# Shaping a minibinder against a bacterial sulfatase-modifying factor domain

The surface this binder covers is built mostly from loops, with exposed hydrophobic side chains set among acidic and polar ones. It belongs to a bacterial sulfatase-modifying factor enzyme domain-containing protein, and the binder is a 67-residue miniprotein.

Target sequence: MVMTETPSPPQEKTVKAPRKVIKQKPNNSKLESETSSEPYPIHKRIKTTFFYIGENDIYKSGVIDNGSSAWTENWVKAYGGIDFPDKRDGYFPAGFIPKENPFYFALPYNDVTDHGHKESVKSIPILKKWKALEDSKGSDDFVSYCKNKWIKINYRGKVCYAQWEDVGPFETDDVNYVFGNARPKNKKNGGVGLDISPACFKYLGMKDNDYTDWQFVDFKDVPDGPWLKYITISNPKW

Starting binder sequence: MLSYKMLALVIKILLRNFLHSGGEITFEEFKRDVEELVRKEPGFEVRVIRIPKPRGSKYKIYLSEKS

Predicted starting complex, target first:
């Protein structure tokens, strides 16, 4: 018999330390922005549309639909069902318990190719960081470094958080937009640069396609909210 | 040269953009873009079909390898 220790669940409560939580000193703005691992670019006023798992799903038969993501072959099955925007229980799908995060998004960059990862994963600081994490797990060469990573989405002061689960809109290699300060390369559909899930859309109070701000965030900085109820952890190989 | 899987992904992205364009991208424009994309990849062919429904349309895109 034994009870050396149970595996502790992840500790969601972050800091209980005194108010000595991250305090920034007066900054020398130029230098800190170039060396910081924390401040990610804020992407302002990005035309944003929603999409959903299983959209345009024509029930098997080899027809192209949204039943797969860029990184999950049977996305509908992995999620637990079709994420119908008009069949909700609050922010969550009605009729089934989702097995993955209803707060998800797509951005126009795919790190995985038919030949492994893109060269950009070796030079872009955030991608190097994510690569190192997957390398430490011994992950297959075709496992995405980008899947499951988090962003903050701001719509008129309302903020949600979501996980990266698919690629698009439109582009698959828009490095300068996704990881830098460029506007989306895509100019169609008002220059759309972000697709968000029905849960995100509803939480943000969006009534139609509109403009949001978004920014990558580290998981440790994701606050409590409905986006933490069903966290996506799967990361299959491509 | 793209694999079937990668080509299908790009077509899926084009379809989503079309469905959510609010009419900015017409069906004819979408169909042309998909056909042009596939034409550039030897060994594949595509059919883009609009199916009228009482509350809008459904779309089928069949991507297949040439024999």
């Amino acid at each position: 018999m034994v009870m050396t220790e149970t595996p502790s669940p992840p500790q969601e409560k972050t800091v209980k330390a005194p108010r000595k939580v991250i305090k920034q000193k007066p900054n020398n703005s130029k230098l800190e922005s170039e060396t910081s691992s924390e401040p990610y670019p804020i992407h302002k006023r990005i035309k944003t549309t929603f999409f959903y798992i299983g959209e345009n799903d024509i029930y098997k038969s080899g027809v192209i639909d949204n039943g797969s993501s860029a990184w999950t072959e049977n996305w509908v099955k992995a999620y637990g069902g079709i994420d119908f925007p008009d069949k909700r229980d609050g922010y969550f799908p009605a009729g089934f318990i989702p097995k993955e995060n209803p707060f998800y998004f797509a951005l126009p960059y795919n790190d995985v190719t038919d030949h492994g990862h893109k060269e950009s994963v070796k030079s872009i600081p955030i991608l190097k960081k994510w690569k190192a994490l997957e390398d430490s797990k011994g992950s297959d060469d075709f496992v995405s470094y980008c899947k499951n990573k988090w962003i903050k989405i701001n719509y008129r002061g309302k903020v949600c958080y979501a996980q990266w689960e698919d690629v698009g809109p439109f582009e698959t290699d828009d490095v300068n937009y996704v990881f830098g300060n460029a506007r989306p390369k895509n100019k169609k559909n008002g220059g759309v640069g972000l697709d968000i899930s029905p849960a995100c859309f509803k939480y943000l109070g969006m009534k139609d396609n509109d403009y949001t701000d978004w920014q990558f965030v580290d998981f440790k900085d994701v606050p409590d909210g409905p986006w933490l109820k069903y966290i996506t952890i799967s990361n299959p190989k491509w | 040269m793209l694999s079937y899987k990668m080509l299908a992904l790009v077509i899926k992205i084009l379809l989503r953009n079309f469905l959510h364009s609010g009419g900015e991208i017409t069906f004819e424009e979408f169909k042309r873009d998909v056909e042009e994309l596939v034409r550039k990849e030897p060994g594949f062919e595509v059919r883009v079909i609009r199916i009228p429904k009482p509350r809008g349309s459904k779309y089928k895109i069949y991507l297949s390898e040439k024999s």

The binder lays its first helix across these loops, reaching from target W238 past D166 to F170. Its second strand runs alongside target V63 and I64. All structures here are computed, so read every effect on binding as a prediction and not a measurement.

Each trial makes one or more substitutions in the working design, meaning the best design so far, and is judged against it.

## 1. I11L

How does I11L, in the first helix, compare with the starting design in predicted affinity? It outperforms it and becomes the working design.

Both side chains rest against target I64, but leucine branches farther from the backbone and generally suits a helix better. Binder L63 gains a backbone hydrogen bond with target G62, while contacts with target N56 and I58 are lost. A small resettling of the binder may account for the gain.

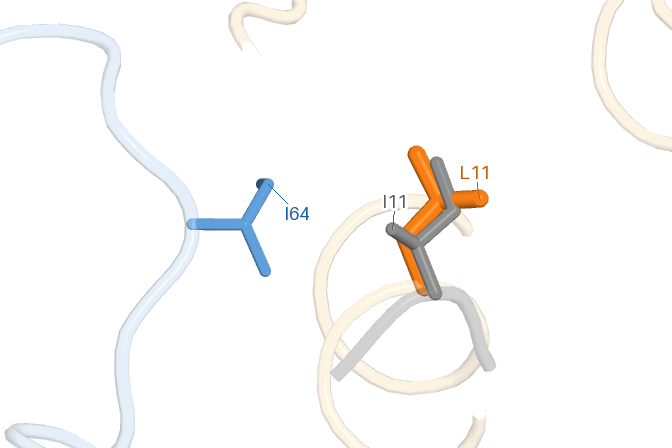
I11L beside target I64, with the old side chain gray, the new one orange and the target's residues blue. Only one of the repeated predictions is pictured each time, with dashes for its possible hydrogen bonds; a bond that most other predictions lack is treated as absent in the text.

## 2. L19F

Is L19F, late in the first helix, expected to improve, impair or maintain binding? It likely impairs it severely, and leucine stays.

L19 only grazes target N56, yet with phenylalanine the binder has no reliably modeled position. A rigid aromatic ring may be hard to accommodate here, though the sparse original contact does not explain so large an effect.

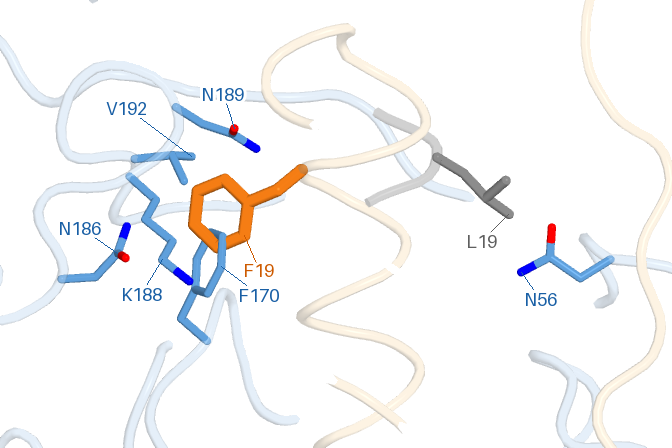
L19F laid onto the earlier design's pose, with target N56, F170, K188 and N189.

## 3. L2F, E24R and I25A

Do the loop substitutions L2F, E24R and I25A strengthen or weaken the modeled complex? They weaken it greatly and are dropped.

Before the change, L2 brushes target D114, E24 hydrogen-bonds to the backbone of target N189, and I25 leans on target F170. Afterward, the binder's placement is uncertain. Reversing a charge near target K188 and trimming a hydrophobic contact could both hurt, but their effects cannot be separated.

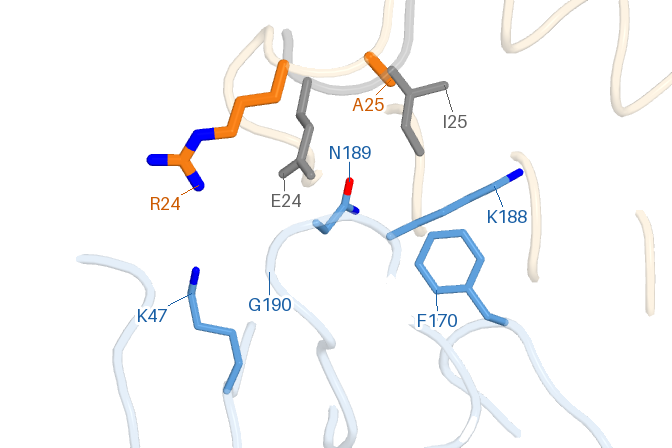
E24R and I25A, with target F170, K188, N189 and G190.

## 4. M6E

If M6E, early in the first helix, were the only difference from the working design, would predicted binding stay the same? No, it would fall sharply, so methionine remains.

M6 lies against target T113 and W238, whereas the glutamate variant yields no dependable pose. Replacing a flexible nonpolar chain with a carboxylate probably forfeits that packing and brings negative charge close to target D114.

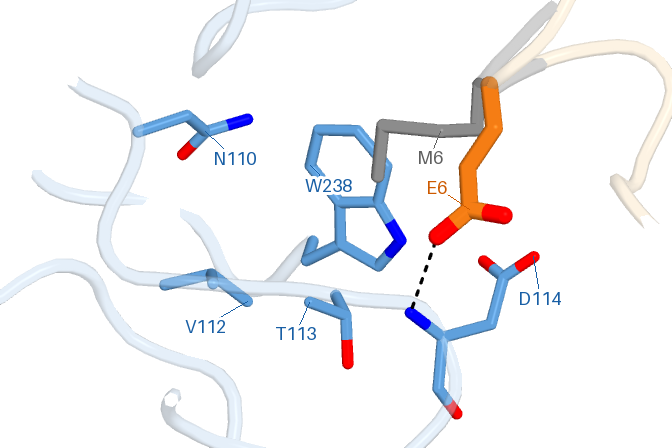
M6E, with target T113, D114 and W238.

## 5. L9R

How does L9R, in the first helix, measure up to the working design? Its predicted affinity falls far short, and leucine is kept.

L9 covers the small, nonpolar target A70. With arginine, the model cannot place the binder with confidence. Although acidic target residues are nearby, this spot probably needs a compact hydrophobic group more than a long charged one.

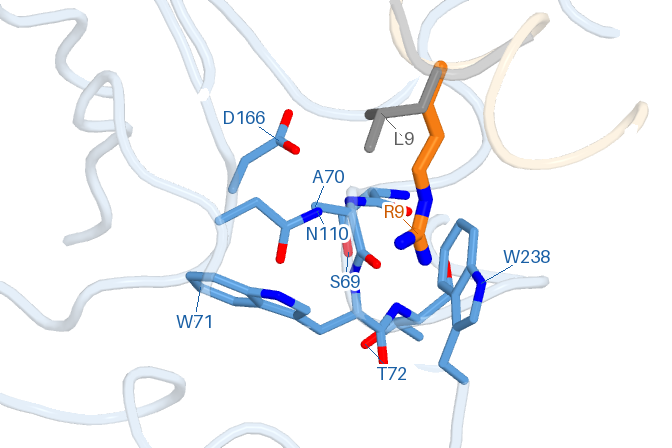
L9R laid onto the earlier design's pose, with target S69, A70, W71 and D166.

## 6. I49V, K53L and R55G

Would I49V and K53L in the first strand, together with R55G in the following loop, improve, impair or maintain binding? The prediction is an improvement, and all three enter the working design.

None of these positions contacts the target steadily, before or after. Elsewhere, binder K58 gains a salt bridge with target D57 and binder K60 settles against target Y59, while binder I13 loses contact with target P169. The substitutions may shift how the second strand is presented, but none can take individual credit.

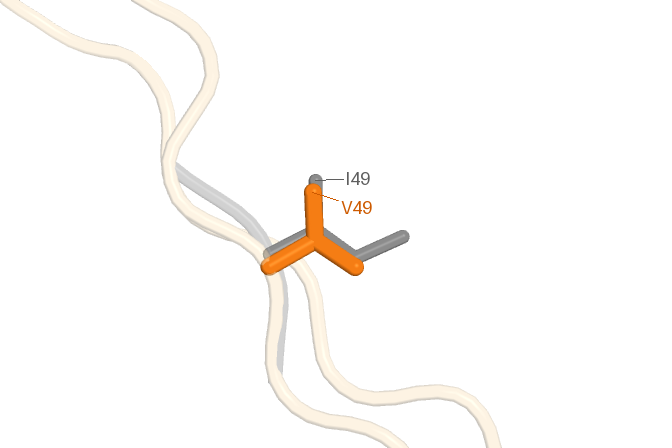
I49V, with no target residue close enough to be drawn.

## 7. K12R

Does K12R, midway along the first helix, strengthen or weaken the complex? It weakens it in the model, so lysine stays.

K12 runs along target I64, D65 and N66, hydrogen-bonds to the backbone of S68 and forms a salt bridge with D166. Arginine keeps the S68 bond and adds one to the backbone of target S69, but loses the salt bridge and the N66 contact. Binder K60 also leaves target Y59. Positive charge alone seems insufficient, as lysine's smaller tip appears better placed to meet D166.

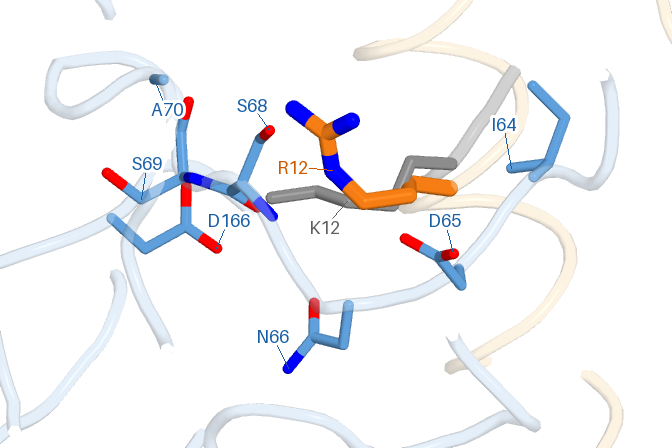
K12R, with target D65, N66, S68, S69 and D166.

## 8. Y62R

With Y62R in the second strand as the only change, would binding remain the same? Yes, it is predicted to stay about level, and the working design keeps tyrosine.

The tyrosine sits against target V63, while arginine only skims target S61, G62 and V63. Losing the ring costs little, which suggests this side chain matters less than the backbone pairing on either side of it.

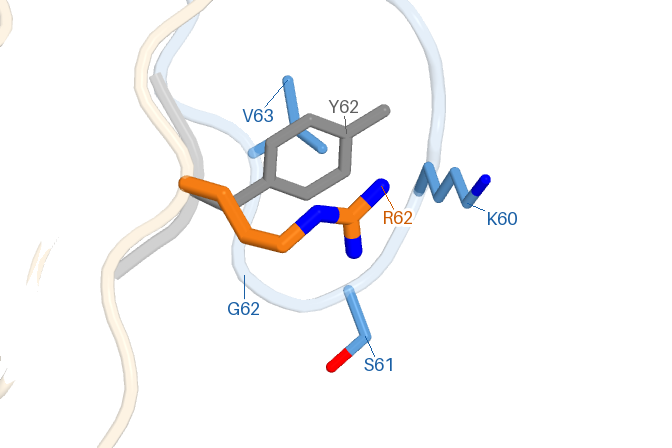
Y62R, with target S61, G62 and V63.

## 9. L9A, V10R and K12E

How does a first helix carrying L9A, V10R and K12E compare with the working design? It falls far short in predicted affinity and is set aside.

The variant has no trustworthy pose. Alanine shortens the side chain covering target A70, arginine replaces a valine that scarcely reaches target T172, and glutamate puts an acid where lysine paired with target D166. Charge repulsion is a plausible cause, but this trial does not isolate it.

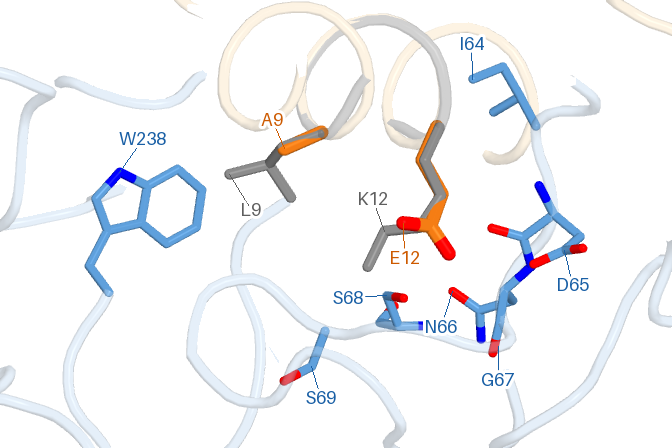
K12E and L9A laid onto the earlier design's pose, with target D65, N66, S68 and W238.

## 10. A8V, I61E and Y62A

Are A8V in the first helix and I61E and Y62A in the second strand likely to improve, impair or maintain binding? They likely impair it greatly, and none is kept.

A8 lightly touches target I64, I61 meets it through both side chain and backbone, and Y62 rests on target V63. The variant cannot be positioned reliably. A glutamate against hydrophobic I64 looks unfavorable, although the larger valine or the missing ring may contribute.

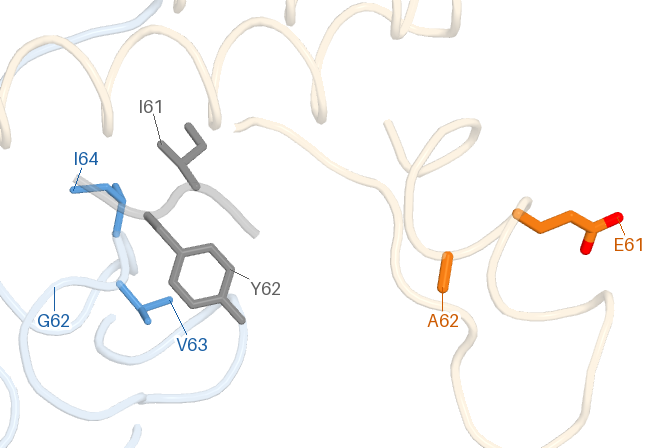
I61E and Y62A laid onto the earlier design's pose, with target G62, V63 and I64.

## 11. L15A, L19Y and L63N

Do L15A and L19Y in the first helix, with L63N in the second strand, strengthen or weaken the modeled complex? They weaken it substantially, so all three leucines stay.

Alanine gives up L15's faint contacts with target N56 and I64, and tyrosine merely grazes target E55 and N56. Asparagine loses both L63's packing against target I64 and its backbone bond with G62. Contacts with target N66 and K188 also disappear. Thinning the hydrophobic cover of I64 may be responsible, but an aromatic ring at position 19 has also fared poorly alone.

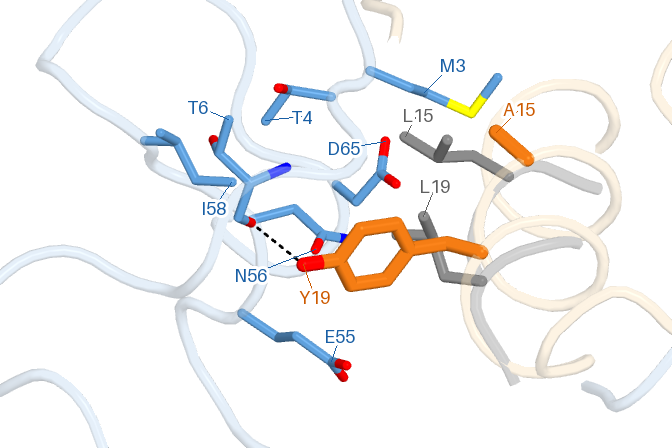
L19Y and L15A, with target E55, N56, I58 and D65.

## 12. K5H, E29K and Y62H

If K5H, E29K and Y62H were the only differences, would predicted binding hold steady? No, it would drop steeply, and the working design is unchanged.

The histidines preserve contact with target W238 and V63, respectively. In the second helix, however, E29K turns a salt bridge with target K188 into a meeting of two positive charges. Binder M6 also loses W238, while binder Y59 regains a hydrogen bond to target N56. Repulsion is a reasonable suspect, though the histidines may share responsibility.

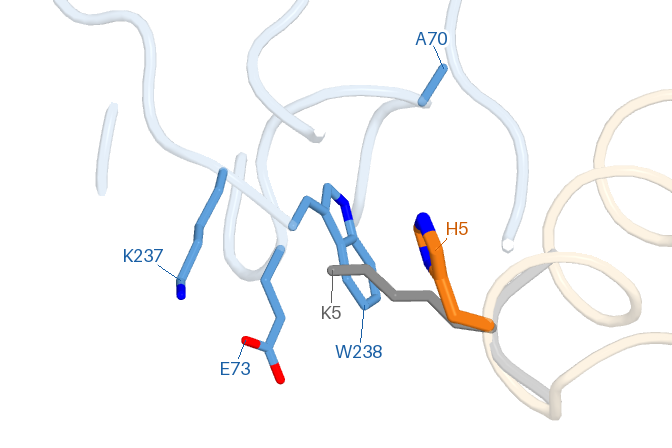
K5H, with target A70, E73, K237 and W238.

## 13. K5Y

How does K5Y, at the start of the first helix, compare with the working design? Its expected affinity is far lower, and lysine remains.

K5 lies against the ring of target W238, whereas the tyrosine variant finds no convincing pose. Lysine offers a flexible chain and a positive charge, which can suit both tryptophan and nearby target E73. Tyrosine and the histidine of trial 12 may each be a poor replacement for that combination.

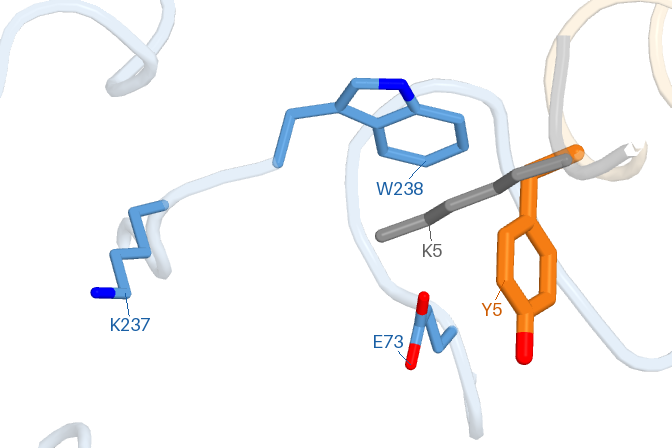
K5Y, with target E73, K237 and W238.

## 14. L11F

Should L11F, in the first helix, improve, impair or maintain binding? It likely impairs it markedly, so leucine is retained.

Phenylalanine still meets target I64, but the salt bridge from binder E29 to target K188 and the contact of binder K60 with target Y59 both vanish. The ring may nudge the binder out of alignment. Since leucine also does better than isoleucine, shape seems to count here as well as hydrophobicity.

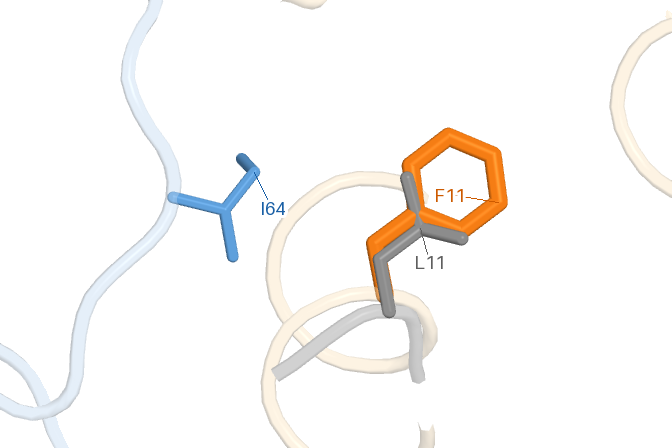
L11F beside target I64.

## 15. A8H

Does A8H, in the first helix, strengthen or weaken the complex? It is predicted to weaken it, and alanine stays.

Histidine makes fuller contact with target I64 than alanine does. As in trial 14, however, the binder's links from E29 to target K188 and from K60 to target Y59 are lost. Extra bulk beside I64 may buy local contact at the expense of the overall fit.

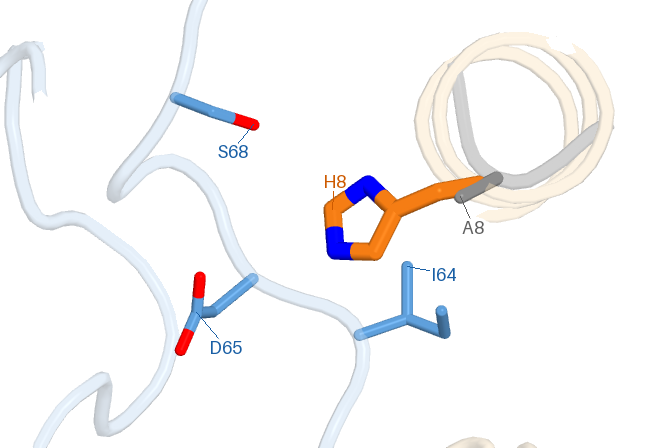
A8H, with target I64, D65 and S68.

## 16. N17D

If N17D, in the first helix, were the only change, would predicted binding remain the same? No, it would rise greatly, and this variant becomes the working design.

Like asparagine, aspartate nestles against target P169 and F170 and hydrogen-bonds to the F170 backbone. Its own backbone gains a bond to target N189, and binder R16 adds contact with target E55. Binder H20 loses its bond to N189, and binder E24 its contact with target K188. A carboxylate may accept the F170 hydrogen bond more strongly, but it also sits near negatively charged target D195, so the contacts only partly explain the gain.

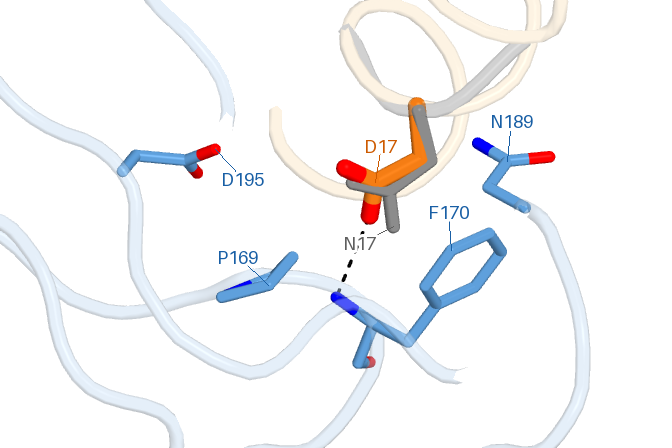
N17D, with target P169, F170, N189 and D195.

## 17. R47S

How does R47S, in the first strand, compare with the working design in modeled affinity? It falls short, so arginine is kept.

Neither side chain has a lasting contact with the target, and the interface offers no explanation. Arginine may help support the binder's own fold.

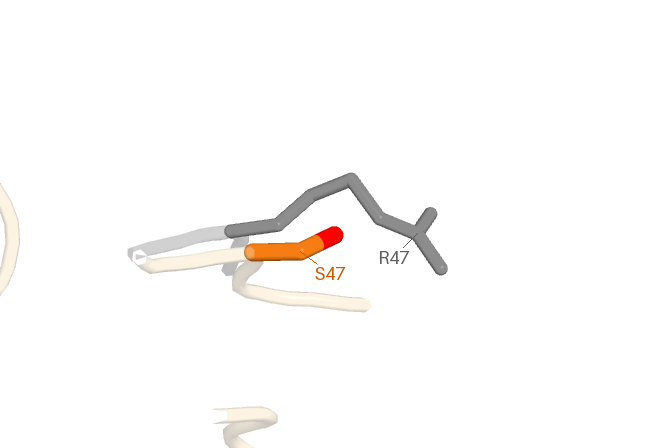
R47S, with no target residue near enough to be drawn.

## 18. V10I

Is V10I, in the first helix, likely to improve, impair or maintain binding? It likely maintains it, and valine stays.

Valine only just reaches target T172, and isoleucine makes no steady target contact. Exchanging similar hydrophobic side chains at the margin of the interface appears to matter little.

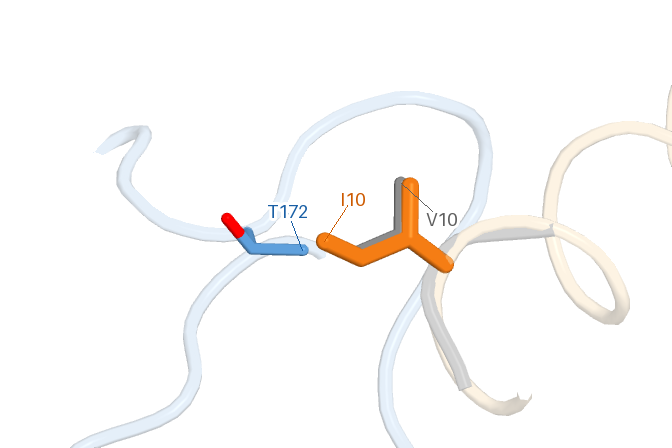
V10I beside target T172.

## The resulting design

The best design overall comes from trial 16 and carries I11L, N17D, I49V, K53L and R55G. It is predicted to bind far better than the starting design, with a confidently modeled interface.

Final binder sequence: MLSYKMLALVLKILLRDFLHSGGEITFEEFKRDVEELVRKEPGFEVRVVRIPLPGGSKYKIYLSEKS

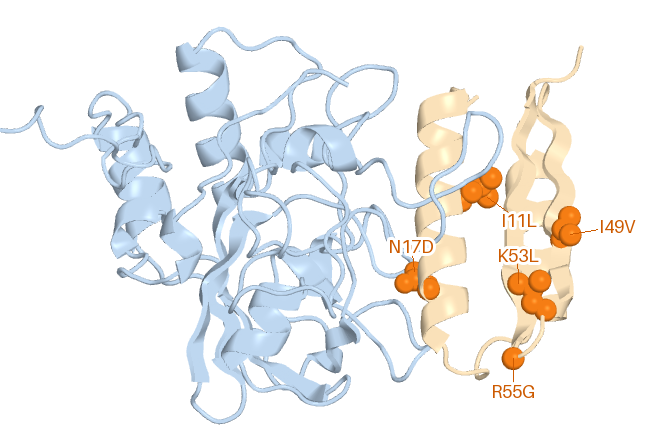
The whole final complex, with the target pale blue, the binder pale orange and the side chains that differ from the start as orange spheres.

## What this target wants from a binder

The predictions favor a helix with closely fitted nonpolar side chains: M6 against target T113 and W238, L9 over target A70, and L11 against target I64. A small alanine suits position 8. Binder I61 and L63 also cover I64 and pair through their backbones with target I64 and G62, though they are varied only in combinations.

Among charged residues, the predictions favor lysine at position 5 beside target W238, lysine at 12 reaching target D166, and aspartate at 17 against the backbone of target F170. Binder R16, which also pairs with D166, I13 against target V167 and F170, and H20 at target E55 are part of the modeled interface but are never varied. An acidic partner for target K188, supplied by binder D33 in the final design, also appears useful.

Binder positions 10 and 62 tolerate isoleucine and arginine, respectively, while positions away from the target, such as 47, can still matter. The predictions argue against charges at 6 and 9, rings at 5, 8, 11 and 19, and arginine in place of lysine at 12.